Mutational analysis of a minibinder against the toxin RelE

The target was the addiction module toxin RelE from unclassified Deltaproteobacteria.

Target sequence: MTPLPYELLFKPSFFKDLKRLPKEIRDRLTLVFENIRRDPFAVAAKRLVGYTDLYRYRLGDYRLVYYVKRNERKIMILLIAHRKEVYRFLIKGGL

Starting minibinder sequence: HEEEEEEEEEGEEEEELIEKQLEEILDGVKNFFPKLIKDAEVSGRSRKGNYLIIIAKSKIGYRLIVEFRKKNGKWEAEYFKIEKAQ

Here is the predicted structure of the unmutated complex.
Amino acid sequence: MTPLPYELLFKPSFFKDLKRLPKEIRDRLTLVFENIRRDPFAVAAKRLVGYTDLYRYRLGDYRLVYYVKRNERKIMILLIAHRKEVYRFLIKGGL
Amino acid sequence: HEEEEEEEEEGEEEEELIEKQLEEILDGVKNFFPKLIKDAEVSGRSRKGNYLIIIAKSKIGYRLIVEFRKKNGKWEAEYFKIEKAQ
Repeated sequence: MTPLPYELLFKPSFFKDLKRLPKEIRDRLTLVFENIRRDPFAVAAKRLVGYTDLYRYRLGDYRLVYYVKRNERKIMILLIAHRKEVYRFLIKGGL
Repeated sequence: HEEEEEEEEEGEEEEELIEKQLEEILDGVKNFFPKLIKDAEVSGRSRKGNYLIIIAKSKIGYRLIVEFRKKNGKWEAEYFKIEKAQ
């Protein structure tokens, strides 16, 4: 029972978020993306309360936020931010 | 004739906005994946109404695919992906 991997799409602003990351976190992102595209609902991912199909992946003190389009098997990588800041971005503009 | 010139100038402004955004994305990706995108050149375009896809391909077999949407009269890059070409 191995479903096809999801296709990853990135918001253009995502690379502004990368500039703020410690190198250690940036270096891990490739493996994180592979994990998410194979199983967007894995243990490290948690659905955000109040949102349908919006998830966060824990990466140290940082959170990668993504949206799952199940019908299209696509994942929209929206942002990565410190855990203390992530809800500010969600509240301020939705996504 | 003047209407044709206005349409041509408007098209040039749209193209400049698209090119600027594409260059910004390529620059950002280059900072993260420098060897994958360093020599990428536009290799394809597909437009349907307010929806535009631009593909840039590197010599080492990677593609950047950028999706634009026209919102409020302006083209804005909405998202992109990077994949191996083959």

All structures and effects on binding described here were computed, and none was measured.

1. With lysine in place of Glu24, the variant ranked about the same as the starting design, which remained the template for further mutations. Neither side chain at this position in the binder's first helix made a lasting contact with RelE, which probably explained why the charge reversal was tolerated. Binder Lys81 lost its contact with target Leu9 at no evident cost.

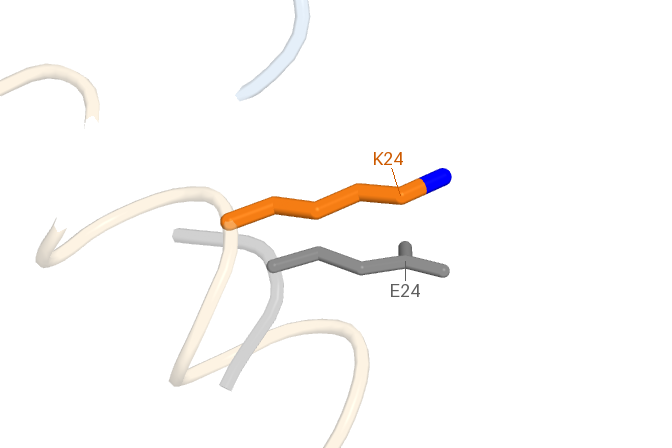
Lysine in place of Glu24, with the old side chain gray and the new one orange; target residues, blue in the close-ups, were too distant to draw here. The close-ups each come from a single predicted structure, whose polar contacts are dashed; the description keeps to bonds found in a majority of the models.

2. Valine in place of Ile25, tyrosine in place of Phe32, glycine in place of Glu78 and glutamine in place of Phe80 were together predicted to impair binding. In the template, Phe80 on the fourth strand formed a main-chain hydrogen bond with target Phe10 and rested against target Phe10, Pro12 and Phe15, while Ile25 on the helix also met target Pro12. The variant could not be placed reliably on RelE. A polar glutamine may have suited this nonpolar patch poorly, although its effect was not isolated.

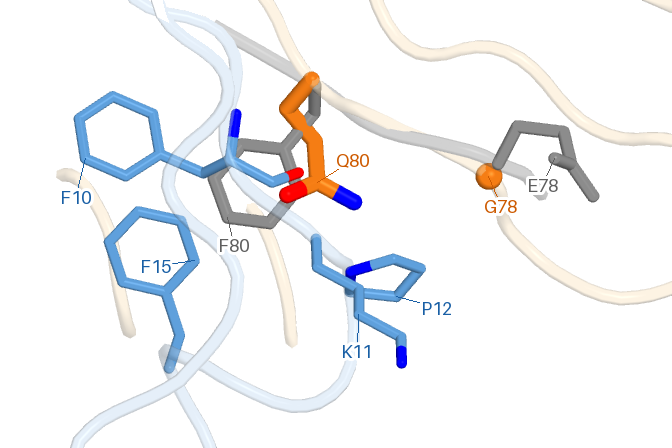
Glutamine in place of Phe80 and glycine in place of Glu78, with target Phe10, Lys11, Pro12 and Phe15.

3. A variant carrying glutamate in place of both Leu17 and Phe33, alanine in place of Val29 and glutamine in place of Glu67 ranked worse, and its position on the target was uncertain. Binder Val29 had lain against target Phe15, and the binder's loop residue Phe33 had grazed target Thr30. The other two made no lasting contact. Replacing two hydrophobic residues with charged ones may have disturbed the binder's own packing.

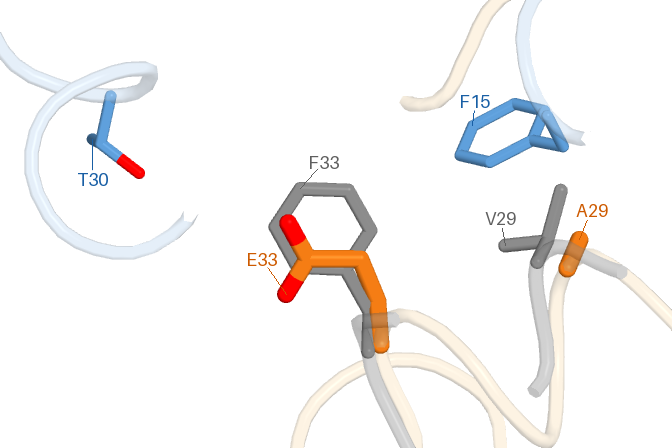
Glutamate in place of binder Phe33 and alanine in place of Val29, overlaid on the template's pose beside target Phe15 and Thr30.

4. Serine in place of Gly44 left predicted affinity essentially unchanged and was not retained. Neither residue at this site on the first strand engaged the target.

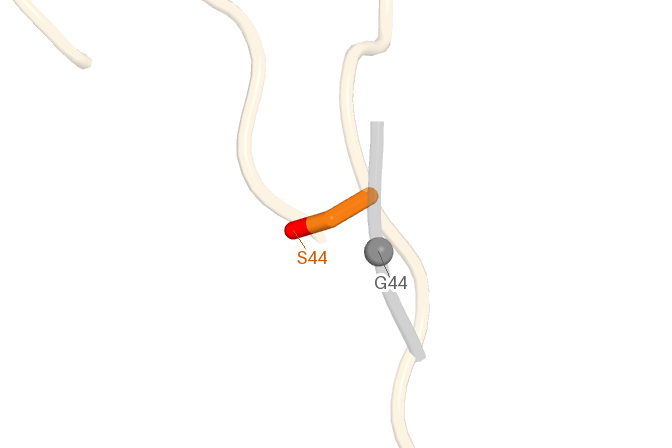
Serine in place of Gly44, with no target residue near enough to draw.

5. When glutamate stood in place of Lys81, predicted affinity fell and no dependable complex emerged. This fourth-strand lysine had formed a salt bridge with target Glu7 and lain alongside target Leu9. The mutation probably turned an attraction into a repulsion, at a site where binder Glu83 already put a negative charge near target Glu7.

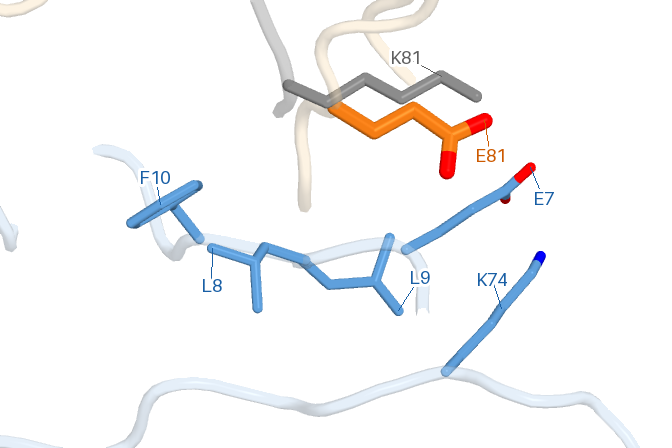
Glutamate in place of Lys81, with target Glu7, Leu9 and Lys74.

6. With glutamate in place of Phe32, threonine in place of Phe33, valine in place of Glu78 and isoleucine in place of Tyr79, the modelled interface deteriorated and lost its defined geometry. Binder Phe32 had reached from the helix to target Phe15, Leu18, Arg26 and Leu29, and binder Tyr79 had covered target Leu9 and Met76. Removing both rings and bringing a carboxylate to a mostly nonpolar surface were plausible causes.

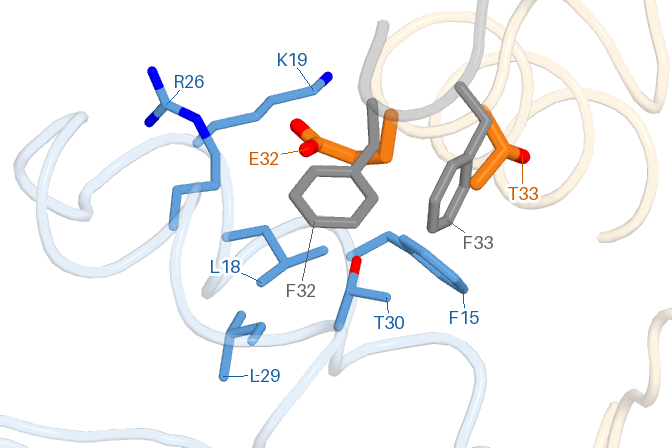
Glutamate in place of Phe32 and threonine in place of binder Phe33, with target Phe15, Leu18, Arg26, Leu29 and Thr30.

7. The combination of alanine in place of Gly28, phenylalanine in place of Tyr79, histidine in place of Phe80 and glutamate in place of Lys81 ranked worse, with no clear binding mode. The charge reversal opposite target Glu7 had been unfavorable alone and may have sufficed here. The more polar histidine may also have matched target Phe10 and Phe15 less well.

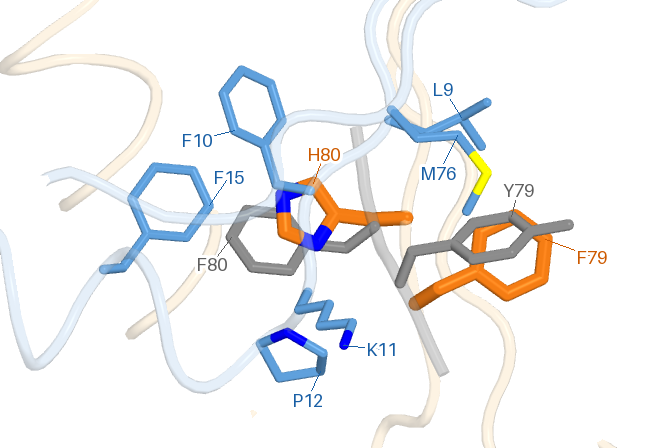
Histidine in place of Phe80 and phenylalanine in place of Tyr79, with target Leu9, Phe10, Phe15 and Met76.

8. Phenylalanine in place of Ile25, proline in place of Ala77, glutamine in place of Glu78 and methionine in place of Phe80 were predicted to impair binding. All four original residues had bordered target Pro12, though Ala77 and Glu78 only lightly. The new contacts could not be established, but a larger side chain at position 25 could have crowded this site, and proline could have distorted the fourth strand.

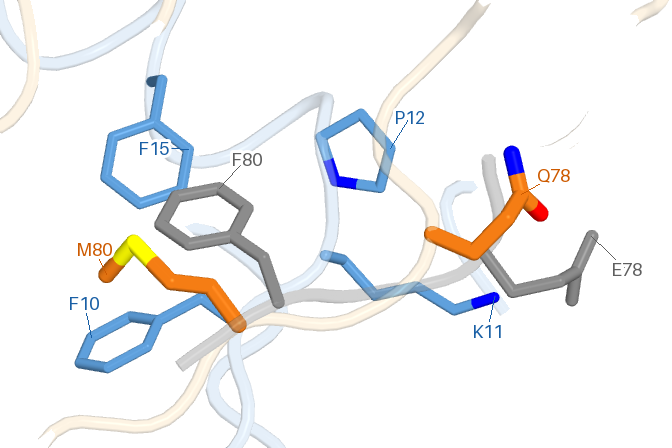
Methionine in place of Phe80 and glutamine in place of Glu78, with target Phe10, Lys11, Pro12 and Phe15.

9. With aspartate in place of Arg63, predicted affinity rose, and this variant became the template. Neither residue at this third-strand position touched RelE consistently, so direct contacts did not explain the gain. Elsewhere, binder Lys81 lost its contact with target Leu9 but kept its salt bridge, and binder Phe33 now lay against target Phe15 and Phe33.

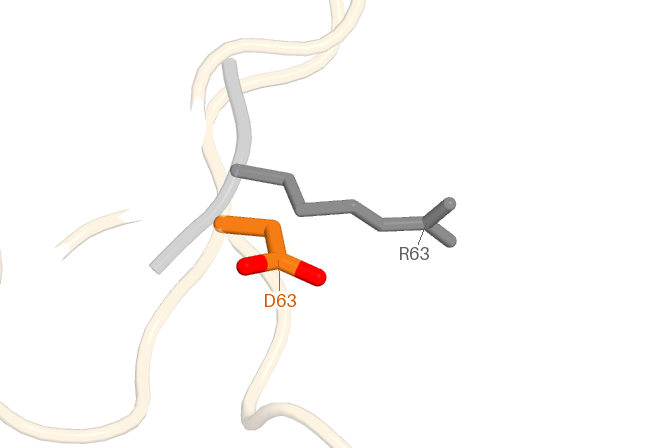
Aspartate in place of Arg63, with no target residue near enough to draw.

10. A variant with leucine in place of Phe32 and phenylalanine in place of each of Glu78, Tyr79 and Glu83 ranked far worse and had no trustworthy orientation on RelE. Leucine may have been too small to span target Phe15, Leu18 and Arg26 as the ring had done. Any benefit from removing the negative charge near target Glu7 was evidently outweighed.

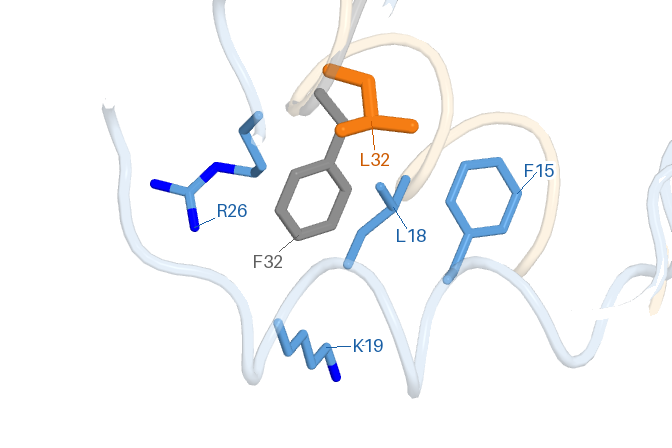
Leucine in place of Phe32, overlaid on the template's pose beside target Phe15, Leu18, Lys19 and Arg26.

11. Methionine in place of Gly28 was predicted to impair binding, and the arrangement of the complex became uncertain. The glycine had only brushed target Phe15. Its lack of a side chain may have let the helix approach closely, leaving too little room for methionine.

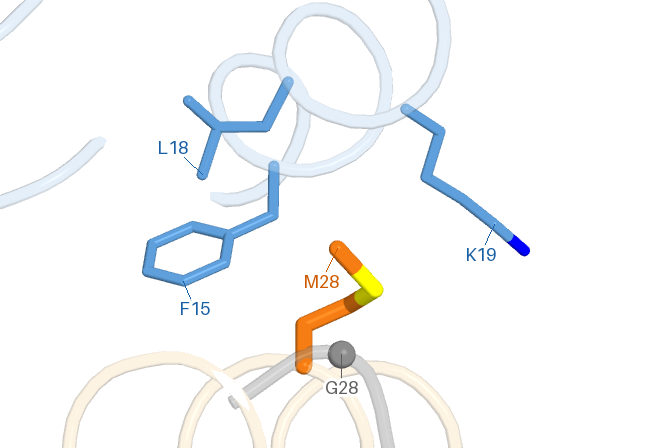
Methionine in place of Gly28, with target Phe15, Leu18 and Lys19.

12. With valine in place of binder Phe33, leucine in place of Ala77, methionine in place of Phe80 and tryptophan in place of Lys81, predicted affinity fell sharply. No reliable complex was obtained. The mutations removed two rings that had met target Phe15, along with the charge that paired with target Glu7, and any of these losses could have contributed.

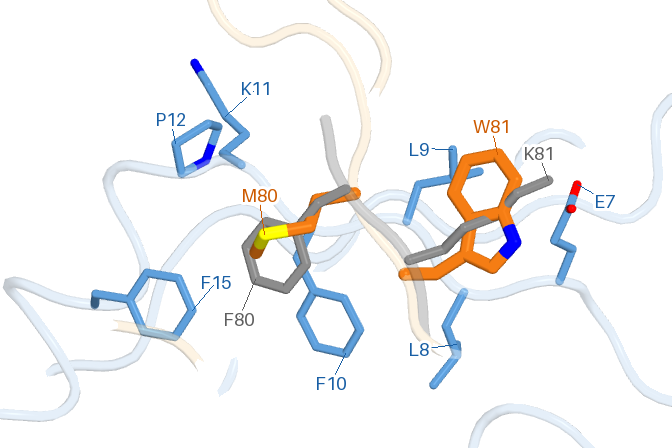
Methionine in place of Phe80 and tryptophan in place of Lys81, overlaid on the template's pose beside target Glu7 to Pro12 and Phe15.

13. Phenylalanine in place of Lys81, as a single mutation, ranked far worse and left the binding mode unresolved. An aromatic ring could not reproduce the salt bridge with target Glu7. Together with variant 5, this suggested that the lysine contributed favorably in its own right, since even an uncharged replacement was costly.

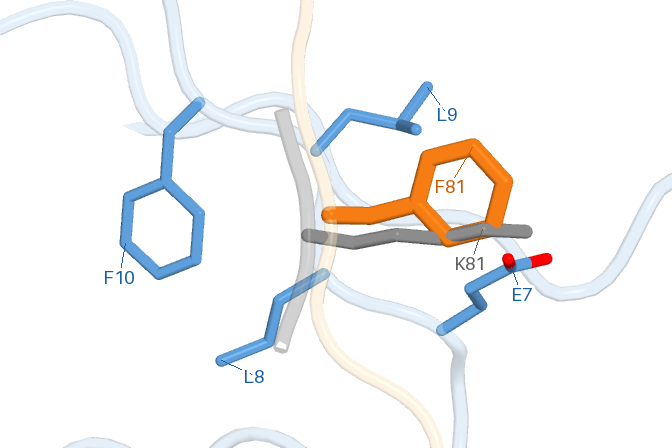
Phenylalanine in place of Lys81, with target Glu7, Leu8, Leu9 and Phe10.

14. With tryptophan in place of Val29, methionine in place of Phe32, tyrosine in place of Glu67 and glutamine in place of Tyr79, the modelled interface deteriorated markedly, and its contacts could not be assigned. Tryptophan may have been too bulky where valine had met target Phe15. The variant also gave up the rings that had covered target Leu18 on one side and target Leu9, Lys11 and Met76 on the other.

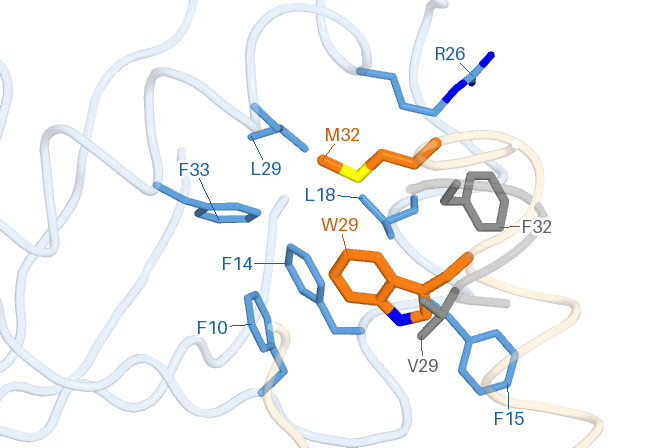
Methionine in place of Phe32 and tryptophan in place of Val29, with target Phe10, Phe14, Phe15, Leu18 and Phe33.

15. Threonine in place of Ile25, methionine in place of binder Phe33 and arginine in place of both Glu67 and Lys81 were predicted to impair binding severely, with no settled placement on RelE. Keeping a positive charge opposite target Glu7 was therefore not enough in this combination. Poorer nonpolar contact with target Pro12, or a new charge beside target Leu9, which binder Glu67 had skimmed, may have been responsible.

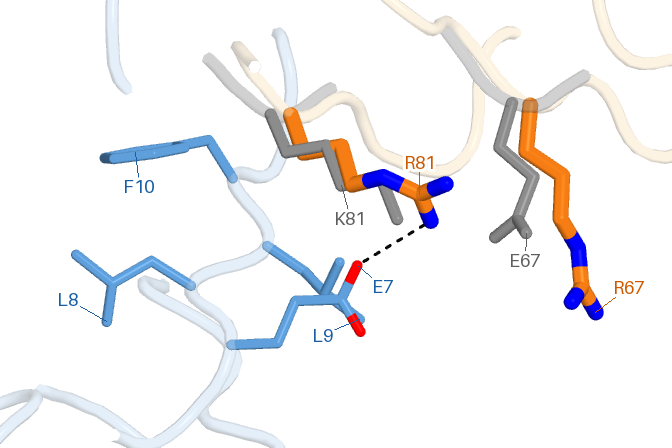
Arginine in place of both Lys81 and Glu67, with target Glu7, Leu8, Leu9 and Phe10.

16. A variant with alanine in place of Val29, tryptophan in place of Phe32 and leucine in place of both binder Phe33 and Phe80 ranked far better and became the template. Whereas Phe32 had met target Phe15, Leu18 and Arg26, Trp32 lay among target Phe10, Phe14, Leu18, Leu29 and Phe33. Binder Ala29 still contacted target Phe15, but binder Leu33 only grazed target Thr30. Binder Leu80 kept the main-chain hydrogen bond to target Phe10, with its packing reduced to target Phe15. Elsewhere, binder Glu78 gained a backbone hydrogen bond to target Lys11, and binder Lys81 regained target Leu9. The larger indole may have filled the hydrophobic patch while smaller neighbors made room, but no mutation could be credited alone.

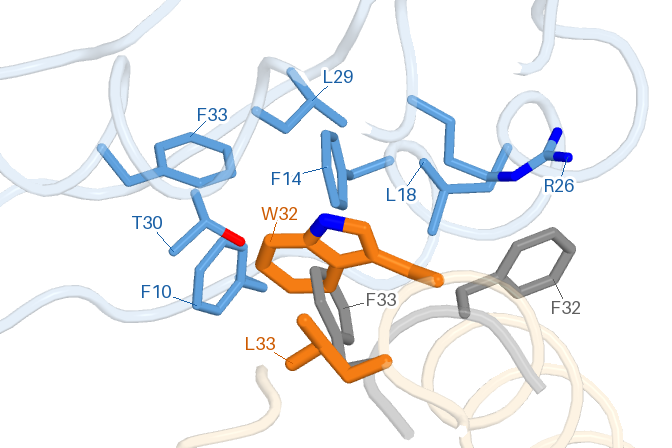
Tryptophan in place of Phe32 and leucine in place of binder Phe33, with target Phe10, Phe14, Leu18, Leu29, Thr30 and Phe33.

17. With threonine in place of Asp27, aspartate in place of Glu78 and phenylalanine in place of both Leu33 and Tyr79, predicted affinity fell steeply and the complex was poorly defined. Binder Glu78 had formed a salt bridge with target Lys11, which the shorter aspartate may have failed to reach. A ring restored at position 33 could also have crowded binder Trp32, and position 79 lost its hydroxyl. These effects were not separable.

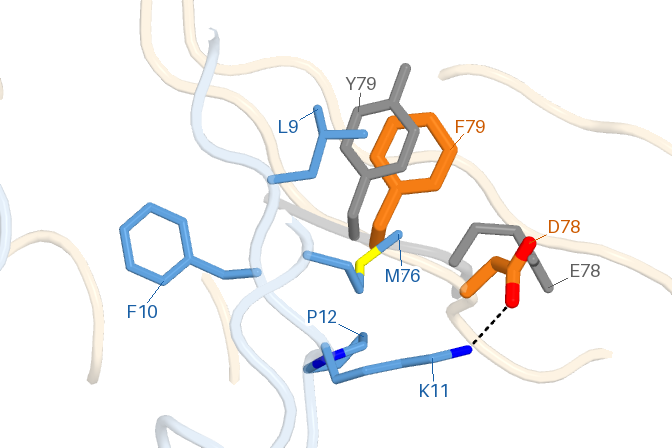
Phenylalanine in place of Tyr79 and aspartate in place of Glu78, with target Leu9, Lys11 and Met76.

18. The combination of alanine in place of Glu24, asparagine in place of Glu78, histidine in place of Leu80 and proline in place of Lys81 ranked far worse and could not be positioned with certainty. It removed the salt-bridge partners of both target Lys11 and target Glu7. Proline, which fits strands poorly, may also have disturbed the adjacent main-chain hydrogen bond to target Phe10.

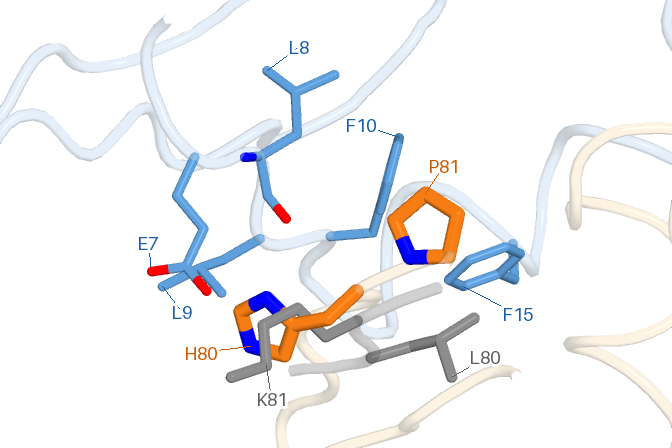
Histidine in place of Leu80 and proline in place of Lys81, overlaid on the template's pose beside target Glu7, Leu9, Phe10 and Phe15.

19. Leucine in place of Ile25, methionine in place of Ile37, serine in place of Gly44 and phenylalanine in place of Leu80 were predicted to improve binding and were retained. Binder Phe80 preserved the hydrogen bond to target Phe10 and extended its packing from target Phe15 alone to target Phe10, Lys11, Pro12 and Phe14 as well. Binder Leu25 met target Pro12 and Phe15 as isoleucine had, while positions 37 and 44 made no lasting contact. Binder Ala29 lost its contact with target Phe15, and binder Glu78 its backbone hydrogen bond to target Lys11. The ring's broader coverage was the likeliest source of the gain, although it was not tested separately.

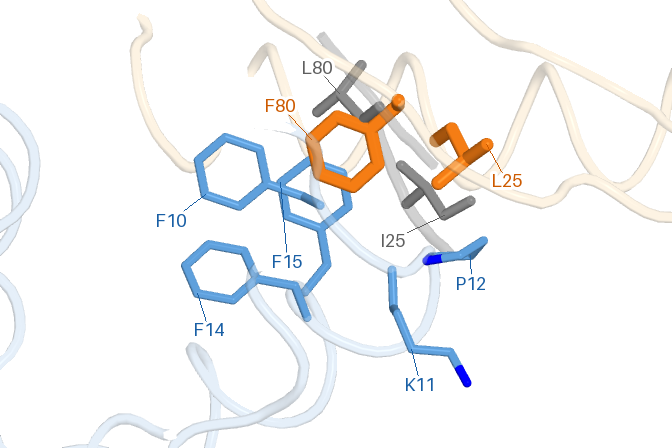
Phenylalanine in place of Leu80 and leucine in place of Ile25, with target Phe10, Lys11, Pro12, Phe14 and Phe15.

Variant 19 was the best design overall. It ranked far better than the starting design, and its interface was modelled with confidence.

Final sequence: HEEEEEEEEEGEEEEELIEKQLEELLDGAKNWLPKLMKDAEVSSRSRKGNYLIIIAKSKIGYDLIVEFRKKNGKWEAEYFKIEKAQ

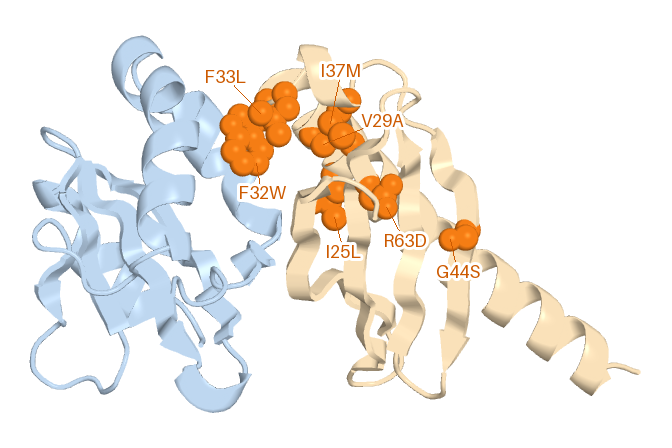
The whole final complex, with the target pale blue, the binder pale orange and the side chains that differ from the start as orange spheres.

Overall, the predictions favored a binder that gripped RelE with its first helix and fourth strand. On the helix, they favored tryptophan at position 32 against target Phe10, Phe14, Phe15, Leu18 and Phe33, accompanied by the smaller binder residues Ala29 and Leu33. An aliphatic side chain suited position 25, over target Pro12 and Phe15, and glycine was preferred to methionine at position 28. On the strand, they favored binder Tyr79 over target Leu9 and Met76, binder Phe80 with its backbone bonded to target Phe10 and its ring on the nonpolar patch, and binder Lys81 paired with target Glu7. Away from the interface, aspartate was preferred to arginine at position 63, for reasons that remained unclear.

The clearest changes to avoid, each supported by a single mutation, were an acidic or aromatic residue at position 81 and a long side chain at position 28. On the weaker evidence of combined mutations, the predictions also disfavored polar residues at positions 25, 32 and 80, replacement of Tyr79, and proline in the fourth strand.